The target is a WD40 repeat domain-containing protein from Cyanophyceae.

Target sequence: MSSAKPKFAKSWRCSLSDYVTALAWSPDGAWLGAATAAGEVGLGQESAAWRMLRLADGQAINALGFSADGEWLAVGGQSGEVLVWSVQSPESDPAWAQVYAGAWIDRLAWHPTQPQLAYAVGPQVQIWNIPKNEKIAELDFADSSVLHLAWHPTGSHLAASGHSGIKVWSAEHWADPHQAIAVPGASLHCAWSADGRYLGSGNLDRTLTVAEWNSPPPWLMQGFPGKVRQVAWSALNTPSGSPLIAAACIEGITVWERQGRGWQSRVLEHHRQRVNAIAFQPNSDLLAAVGQDGVVTLWEQGKTLLQTIKFPQEACSAVAWHPQDQSFTVAGSMGMMMTWQPAQSTKGFG

Starting minibinder sequence: MKELLKEGKAIKKAKGEEKKKLLKETPAEIKAFLADGAAVNDELEDMLIFAKEFIDISNQLLEKETEELDKKYDKFLDELEKYVKESEKADKKN

Backbone model:
Amino acid sequence: MSSAKPKFAKSWRCSLSDYVTALAWSPDGAWLGAATAAGEVGLGQESAAWRMLRLADGQAINALGFSADGEWLAVGGQSGEVLVWSVQSPESDPAWAQVYAGAWIDRLAWHPTQPQLAYAVGPQVQIWNIPKNEKIAELDFADSSVLHLAWHPTGSHLAASGHSGIKVWSAEHWADPHQAIAVPGASLHCAWSADGRYLGSGNLDRTLTVAEWNSPPPWLMQGFPGKVRQVAWSALNTPSGSPLIAAACIEGITVWERQGRGWQSRVLEHHRQRVNAIAFQPNSDLLAAVGQDGVVTLWEQGKTLLQTIKFPQEACSAVAWHPQDQSFTVAGSMGMMMTWQPAQSTKGFG
Amino acid sequence: MKELLKEGKAIKKAKGEEKKKLLKETPAEIKAFLADGAAVNDELEDMLIFAKEFIDISNQLLEKETEELDKKYDKFLDELEKYVKESEKADKKN
Repeated sequence: MSSAKPKFAKSWRCSLSDYVTALAWSPDGAWLGAATAAGEVGLGQESAAWRMLRLADGQAINALGFSADGEWLAVGGQSGEVLVWSVQSPESDPAWAQVYAGAWIDRLAWHPTQPQLAYAVGPQVQIWNIPKNEKIAELDFADSSVLHLAWHPTGSHLAASGHSGIKVWSAEHWADPHQAIAVPGASLHCAWSADGRYLGSGNLDRTLTVAEWNSPPPWLMQGFPGKVRQVAWSALNTPSGSPLIAAACIEGITVWERQGRGWQSRVLEHHRQRVNAIAFQPNSDLLAAVGQDGVVTLWEQGKTLLQTIKFPQEACSAVAWHPQDQSFTVAGSMGMMMTWQPAQSTKGFG
Repeated sequence: MKELLKEGKAIKKAKGEEKKKLLKETPAEIKAFLADGAAVNDELEDMLIFAKEFIDISNQLLEKETEELDKKYDKFLDELEKYVKESEKADKKN
């Protein structure tokens, strides 16, 4: 008797006008936020009209995220603007703004519990308390532009990645990084496991790094056919006591599982073009992947193909799991956004 | 990517007003090119990654040229050249 997760069915959809570059649910699941390469920023709810916070101006928005309390939505992009709206008053002007002329603000990260926003400006990281309008810190990555940012799940540390590796700062001492993790080439994307034990890095030089926090040396996984553009950690551990890490590389997905002194991989083959985004379902080991081929794949335990979905008429650019109801939304290259939810079991009425 | 490397080396060799002109114009041309061509494949995305770094360093150099920024620029060029060589090796082995 199979105990497989239920298959997914269409629920609702909405559209923006251009390539959706960023997609996120508010923490309470009440709002879907999205931004486009044309500069649109919007908020939507199921079956409600899409609310536009920013009209297209031809300057891409590349980063979007909600604060942990759900009260703030921040964006950054090609214009050099960092804009923050109050979610409760989305039709008003931004509640907070900064402009960095000539900069491309494409990475930001909210603290996991406080209304503190970190974002990259070239080789610098700015950290602000948004409702207080107070700069908390200004970090100097120094070696290069910062390519990615990730808060430790406790909020105790902030990782910044770039060329030559990752630097990690303690919130108790912002002046200098507390640790540096060297990688060959550049760290393009970094992520902490949910328990804070591991920091994963997808690298430009065709490798994946996994560092166990405070336990050097890191593992270096090699053999990828191209850059590892994104990593994702499962919320659930395997019997090894460690979570899974998934890595997206060109059309392939690899999933790595702790075994003995190292990590063992498996390849999830299905996509025919670049995998654009991967994400594990909250409180689960169900992996979603979306690709340039217009295909959505769902993988139980990051292993067994549960479902393949054809996205209508365009490539898939982003995926976001709802924080509570097990649904997910996929966004596309022409502005389509569609949500799938677990199918209900059929009940006999005769 | 070979073209970005070539342009970057040309800027390194340039001096005075020619260097300031190139530091201003080359990043603007690259930014305009990337705005027209969405990163729809892995190769274009790689170009975007290096182009963003080039744009950031060029803007810093245009505002204030320092020995520290010159060293960062040299390191960027070395990394880009390494990337180009590795890409050529991978193509030949396939």

All structures and binding effects described here are computed predictions, not experimental measurements.

## Trial 1: E45Y

With E45Y, the modelled interface deteriorates relative to the starting design, which remains the parent. Glu45, on binder helix 3, forms salt bridges with the target's Lys227, Arg229 and Arg274, whereas tyrosine only rests against Arg229. Binder Asp42 picks up bridges to both arginines, but that apparently cannot make up for one less acid at this basic patch.

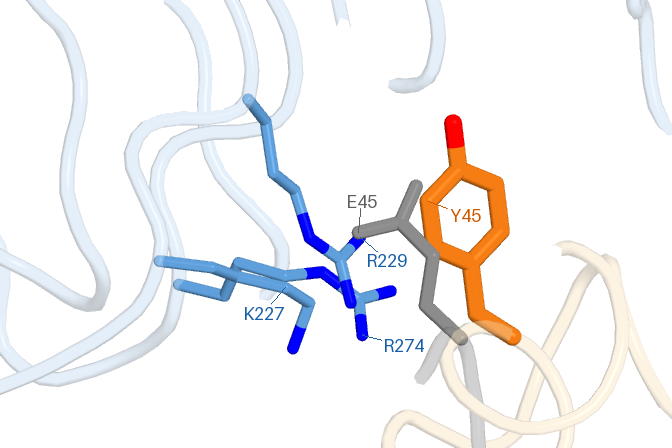
E45Y, with the old side chain in gray, the new one in orange, and target Lys227, Arg229 and Arg274 in blue. Dashes in these pictures mark polar contacts in a single prediction; the text follows the consensus of the predictions, so the two can differ.

## Trial 2: K52I/S87E

The modelled interface also deteriorates with K52I/S87E. Lys52, on helix 3, lies against target Trp104 and pairs with target Asp106; the shorter, uncharged isoleucine hardly reaches either. Position 87, on helix 4, has no stable contact before or after, so K52I is the likelier cause, though it is not tested alone.

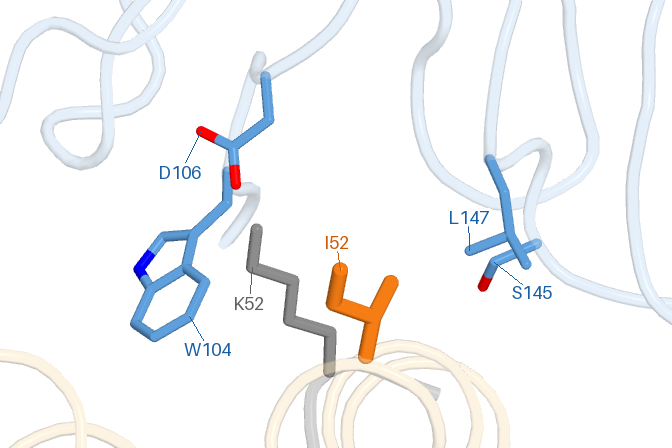
K52I beside target Trp104, Asp106, Ser145 and Leu147.

## Trial 3: K31R/N41D

K31R/N41D improves the modelled interface and becomes the parent. On helix 2, Lys31 touches target Gln78 and Trp104; arginine keeps the tryptophan contact and hydrogen-bonds to the backbone of target Gly102. Binder Leu34 and Ala51 also settle against Trp104. In the loop, Asp41 retains the backbone hydrogen bond to target Arg274 while adding negative charge near the basic patch. Either replacement, or both, could account for the gain.

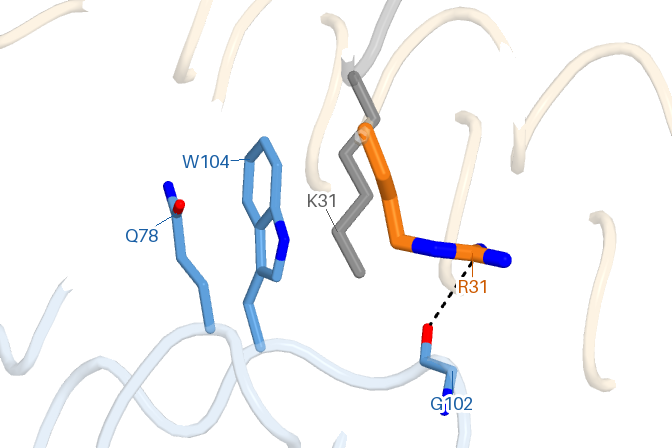
K31R with target Gln78, Gly102 and Trp104.

## Trial 4: D42H

D42H makes the modelled interface deteriorate sharply. Asp42, on helix 3, bridges to target Lys227 and Arg274. Histidine instead hydrogen-bonds to target Tyr19 and Arg274, and binder Ala39 and Asp41 lose their backbone bonds to that arginine. The new contacts seem a poor exchange for the charge and the loop's anchoring.

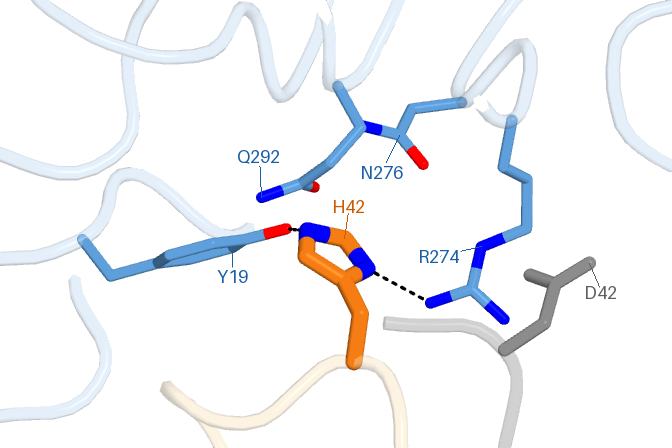
D42H near target Tyr19, Arg274 and Asn276, with the old binder superimposed on the new pose.

## Trial 5: E45K

Under E45K, the modelled interface deteriorates severely. The binder can no longer be placed reliably, so there are no new contacts to interpret. Lysine presumably repels target Lys227, Arg229 and Arg274, which glutamate attracts. Together with the tyrosine result, this argues for an acid here.

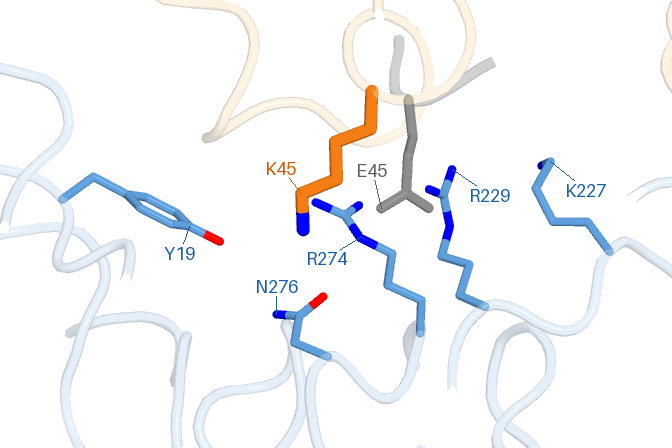
E45K with target Lys227, Arg229 and Arg274.

## Trial 6: A35S/E53D

The pair A35S/E53D causes the modelled interface to deteriorate. Loop residue 35 only grazes the target in either form. On helix 3, Asp53 keeps glutamate's contact with target Ser144 and its hydrogen bonds to Ser145, but binder Ala51 and Lys52 lose contacts with target Trp104. The shorter acid may shift the helix, although the two replacements cannot be separated.

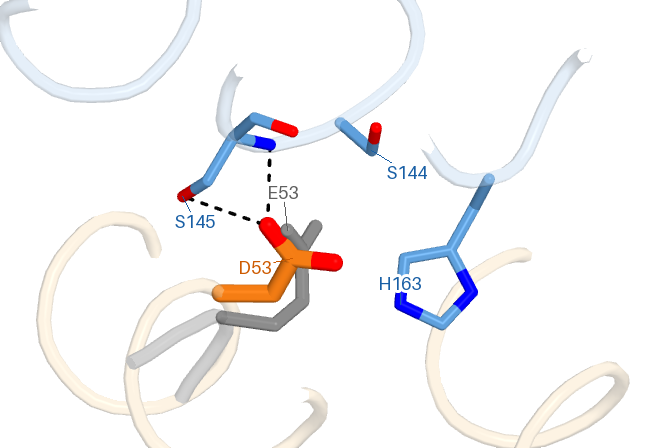
E53D beside target Ser144, Ser145 and His163.

## Trial 7: E53S

A large deterioration of the modelled interface follows E53S. Serine still hydrogen-bonds to target Ser145 but gives up the packing against Ser144. Farther away, binder Leu34 leaves target Trp104 and binder Ala38 leaves target Tyr19, suggesting that so short a side chain changes how the whole binder sits.

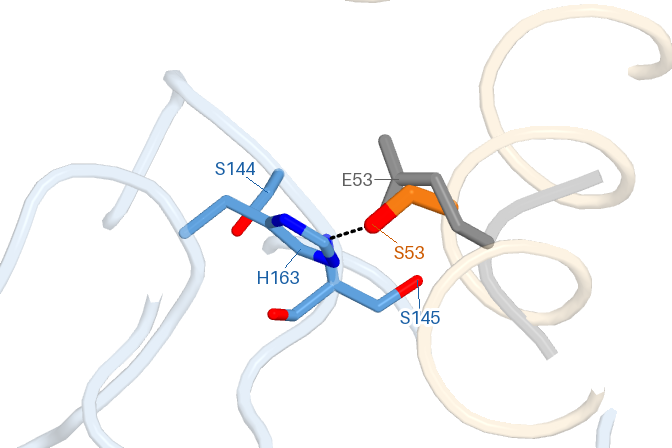
E53S with target Ser144, Ser145 and His163.

## Trial 8: E53Q

With E53Q, the modelled interface again deteriorates. Glutamine reproduces glutamate's contacts with target Ser144 and Ser145, so these do not explain the result, though binder Ala51 and Asp56 lose some packing. Taken together, the variants at position 53 suggest that both length and negative charge matter.

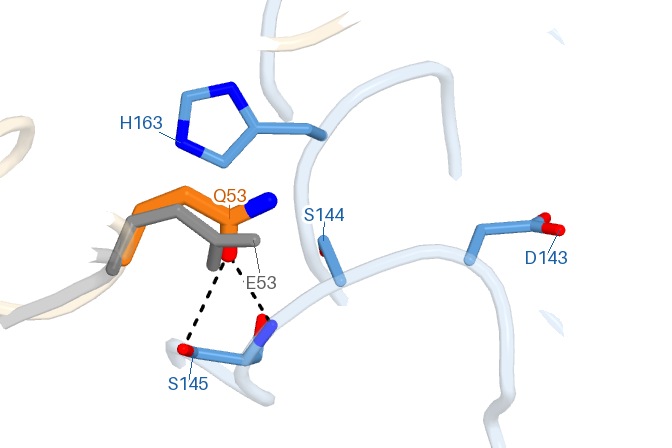
E53Q among target Asp143, Ser144, Ser145 and His163.

## Trial 9: A39P

The modelled interface improves with A39P, which joins K31R/N41D in the parent. Proline preserves this loop residue's backbone hydrogen bond to target Arg274 and adds packing against target Tyr19, while binder Glu53 gains contact with target His163. Proline rings sit well against aromatic side chains, and the restricted backbone may also steady the loop.

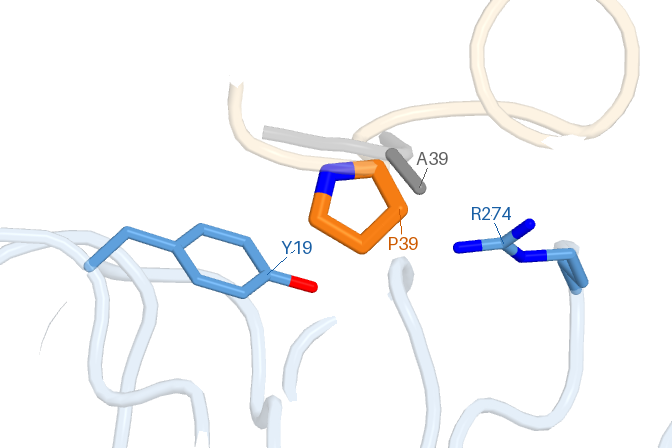
A39P beside target Tyr19 and Arg274.

## Trial 10: E86I

E86I leaves the modelled interface essentially unchanged and is not kept. Glutamate and isoleucine alike only brush target Arg206 from helix 4, which probably explains why such different chemistry matters so little.

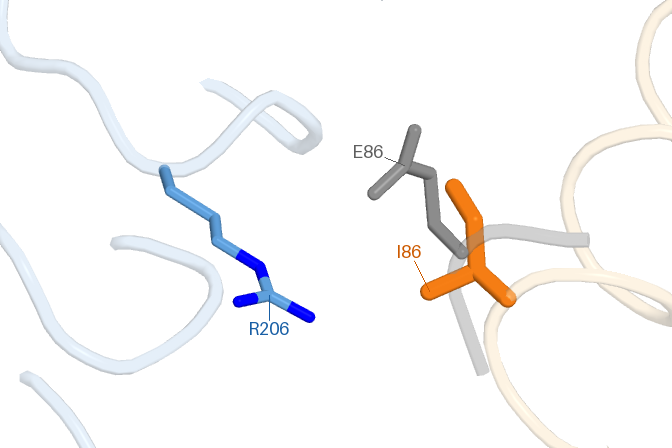
E86I with target Arg206.

## Trial 11: D36T/P39W

With D36T/P39W, both in the loop, the modelled interface deteriorates markedly. Asp36 makes a backbone-to-backbone hydrogen bond with target Gly58, whereas threonine holds no lasting contact. Trp39 keeps the bond to target Arg274 and spreads over target Tyr19, Thr21 and Ala37, but binder Ala38 loses Tyr19. Tryptophan's bulk, threonine's branching, or both may distort the loop.

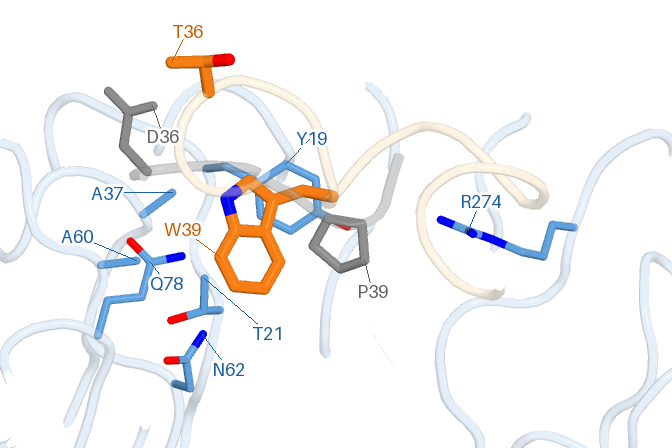
D36T/P39W with target residues including Tyr19, Thr21, Ala37 and Arg274.

## Trial 12: E79D

The modelled interface holds about level with E79D, and the parent stays. Glu79, on helix 4, hydrogen-bonds to target His163, while the shorter aspartate finds no steady partner. That bond appears to contribute little.

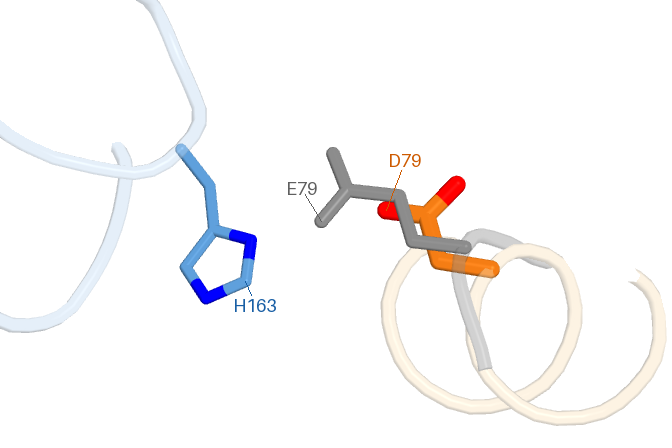
E79D beside target His163.

## Trial 13: R31I/A35G

R31I/A35G makes the modelled interface deteriorate. Arg31 lies against target Gly102 and Trp104, but isoleucine only skims the tryptophan, and binder Leu34 and Ala51 lose their hold on it too. Residue 35 stays marginal. Poorer packing around Trp104 is a plausible cause, though added flexibility from glycine could contribute.

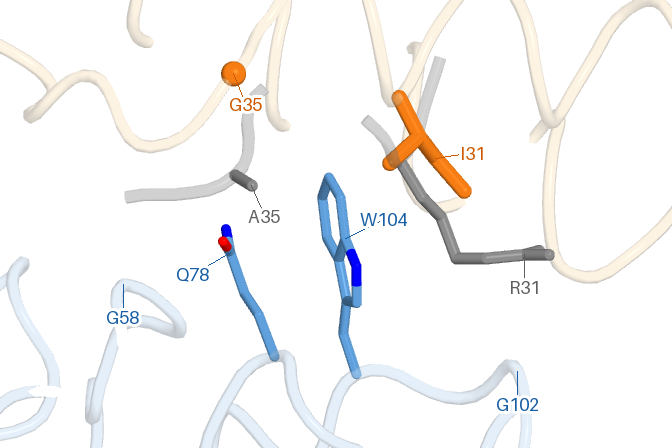
R31I/A35G with target Gly58, Gln78, Gly102 and Trp104.

## Trial 14: P39S

The modelled interface deteriorates steeply with P39S. Serine keeps the backbone bond to target Arg274 but loses the packing on target Tyr19, and binder Asp42 loses its salt bridge to Arg274. This supports the idea that proline supplies both a nonpolar contact and a useful loop shape.

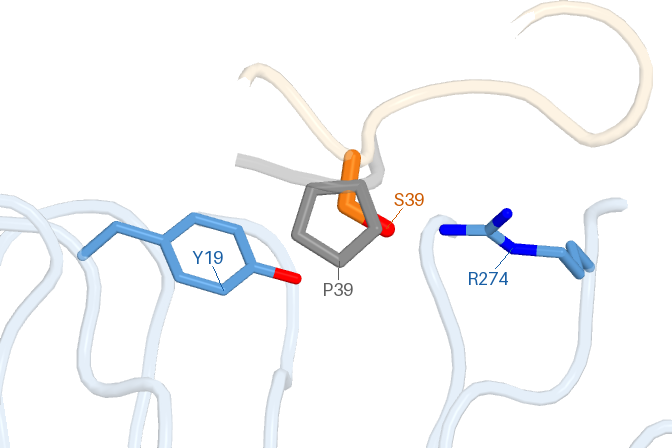
P39S beside target Tyr19 and Arg274.

## Trial 15: D36G

D36G improves the modelled interface and is carried into the parent. Glycine retains the backbone bond with target Gly58, and the backbones of binder Gly36 and Leu34 now both bond to target Gln78. Without a side chain, the loop can probably adopt a better-fitting turn. The gain comes even though binder Lys52 loses its salt bridge to target Asp106.

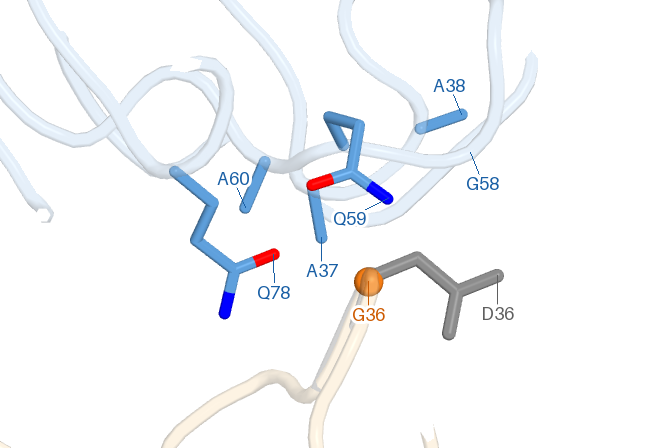
D36G with target residues including Gly58, Gln59, Ala60 and Gln78.

## Trial 16: L48Q

After L48Q the modelled interface is much the same, so the parent is retained. Leu48, on helix 3, rests on target Trp104, which glutamine scarcely contacts. Binder Arg31 regains a hydrogen bond to the backbone of target Gly102, perhaps offsetting the loss.

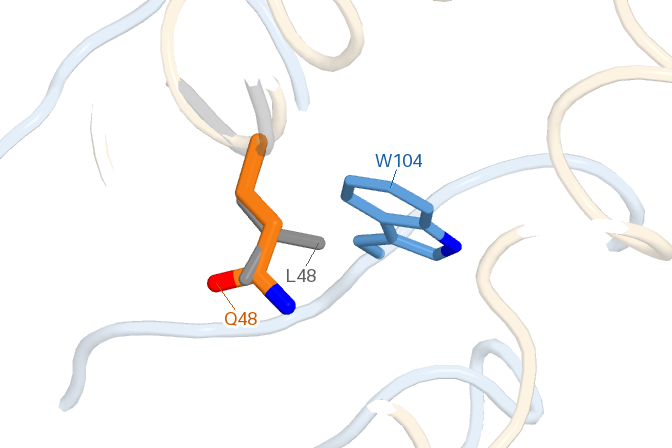
L48Q beside target Trp104.

## The resulting design and what the target favors

The best design is K31R/D36G/A39P/N41D, whose modelled interface is confidently predicted and greatly improved over the start.

Final sequence: MKELLKEGKAIKKAKGEEKKKLLKETPAEIRAFLAGGAPVDDELEDMLIFAKEFIDISNQLLEKETEELDKKYDKFLDELEKYVKESEKADKKN

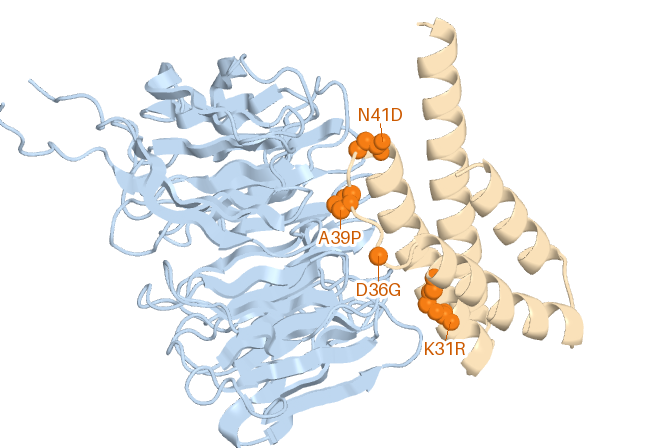
The final complex, with the target in pale blue, the binder in pale orange, and side chains that differ from the start as orange spheres.

The predictions favor acids on binder helix 3 facing the target's Lys227, Arg229 and Arg274. Asp42 and Glu45 carry this patch, supported by Asp46. Farther along the helix, glutamate at 53 suits target Ser144 and Ser145 better than glutamine or serine, and probably better than aspartate.

In the binder loop, they favor residues that present the backbone well: glycine at 36 for target Gly58 and Gln78, and proline at 39 for target Tyr19 and Arg274. Target Trp104 is best kept surrounded, apparently by long side chains such as binder Arg31 and Lys52, although the evidence comes from paired replacements and Arg31's gain cannot be separated from that of Asp41.

The predictions disfavor removing or reversing the charge at binder position 45, putting histidine at 42 or serine at 39, and combining threonine at 36 with tryptophan at 39. Positions 48, 79 and 86 tolerate the replacements tried, but gain nothing from them.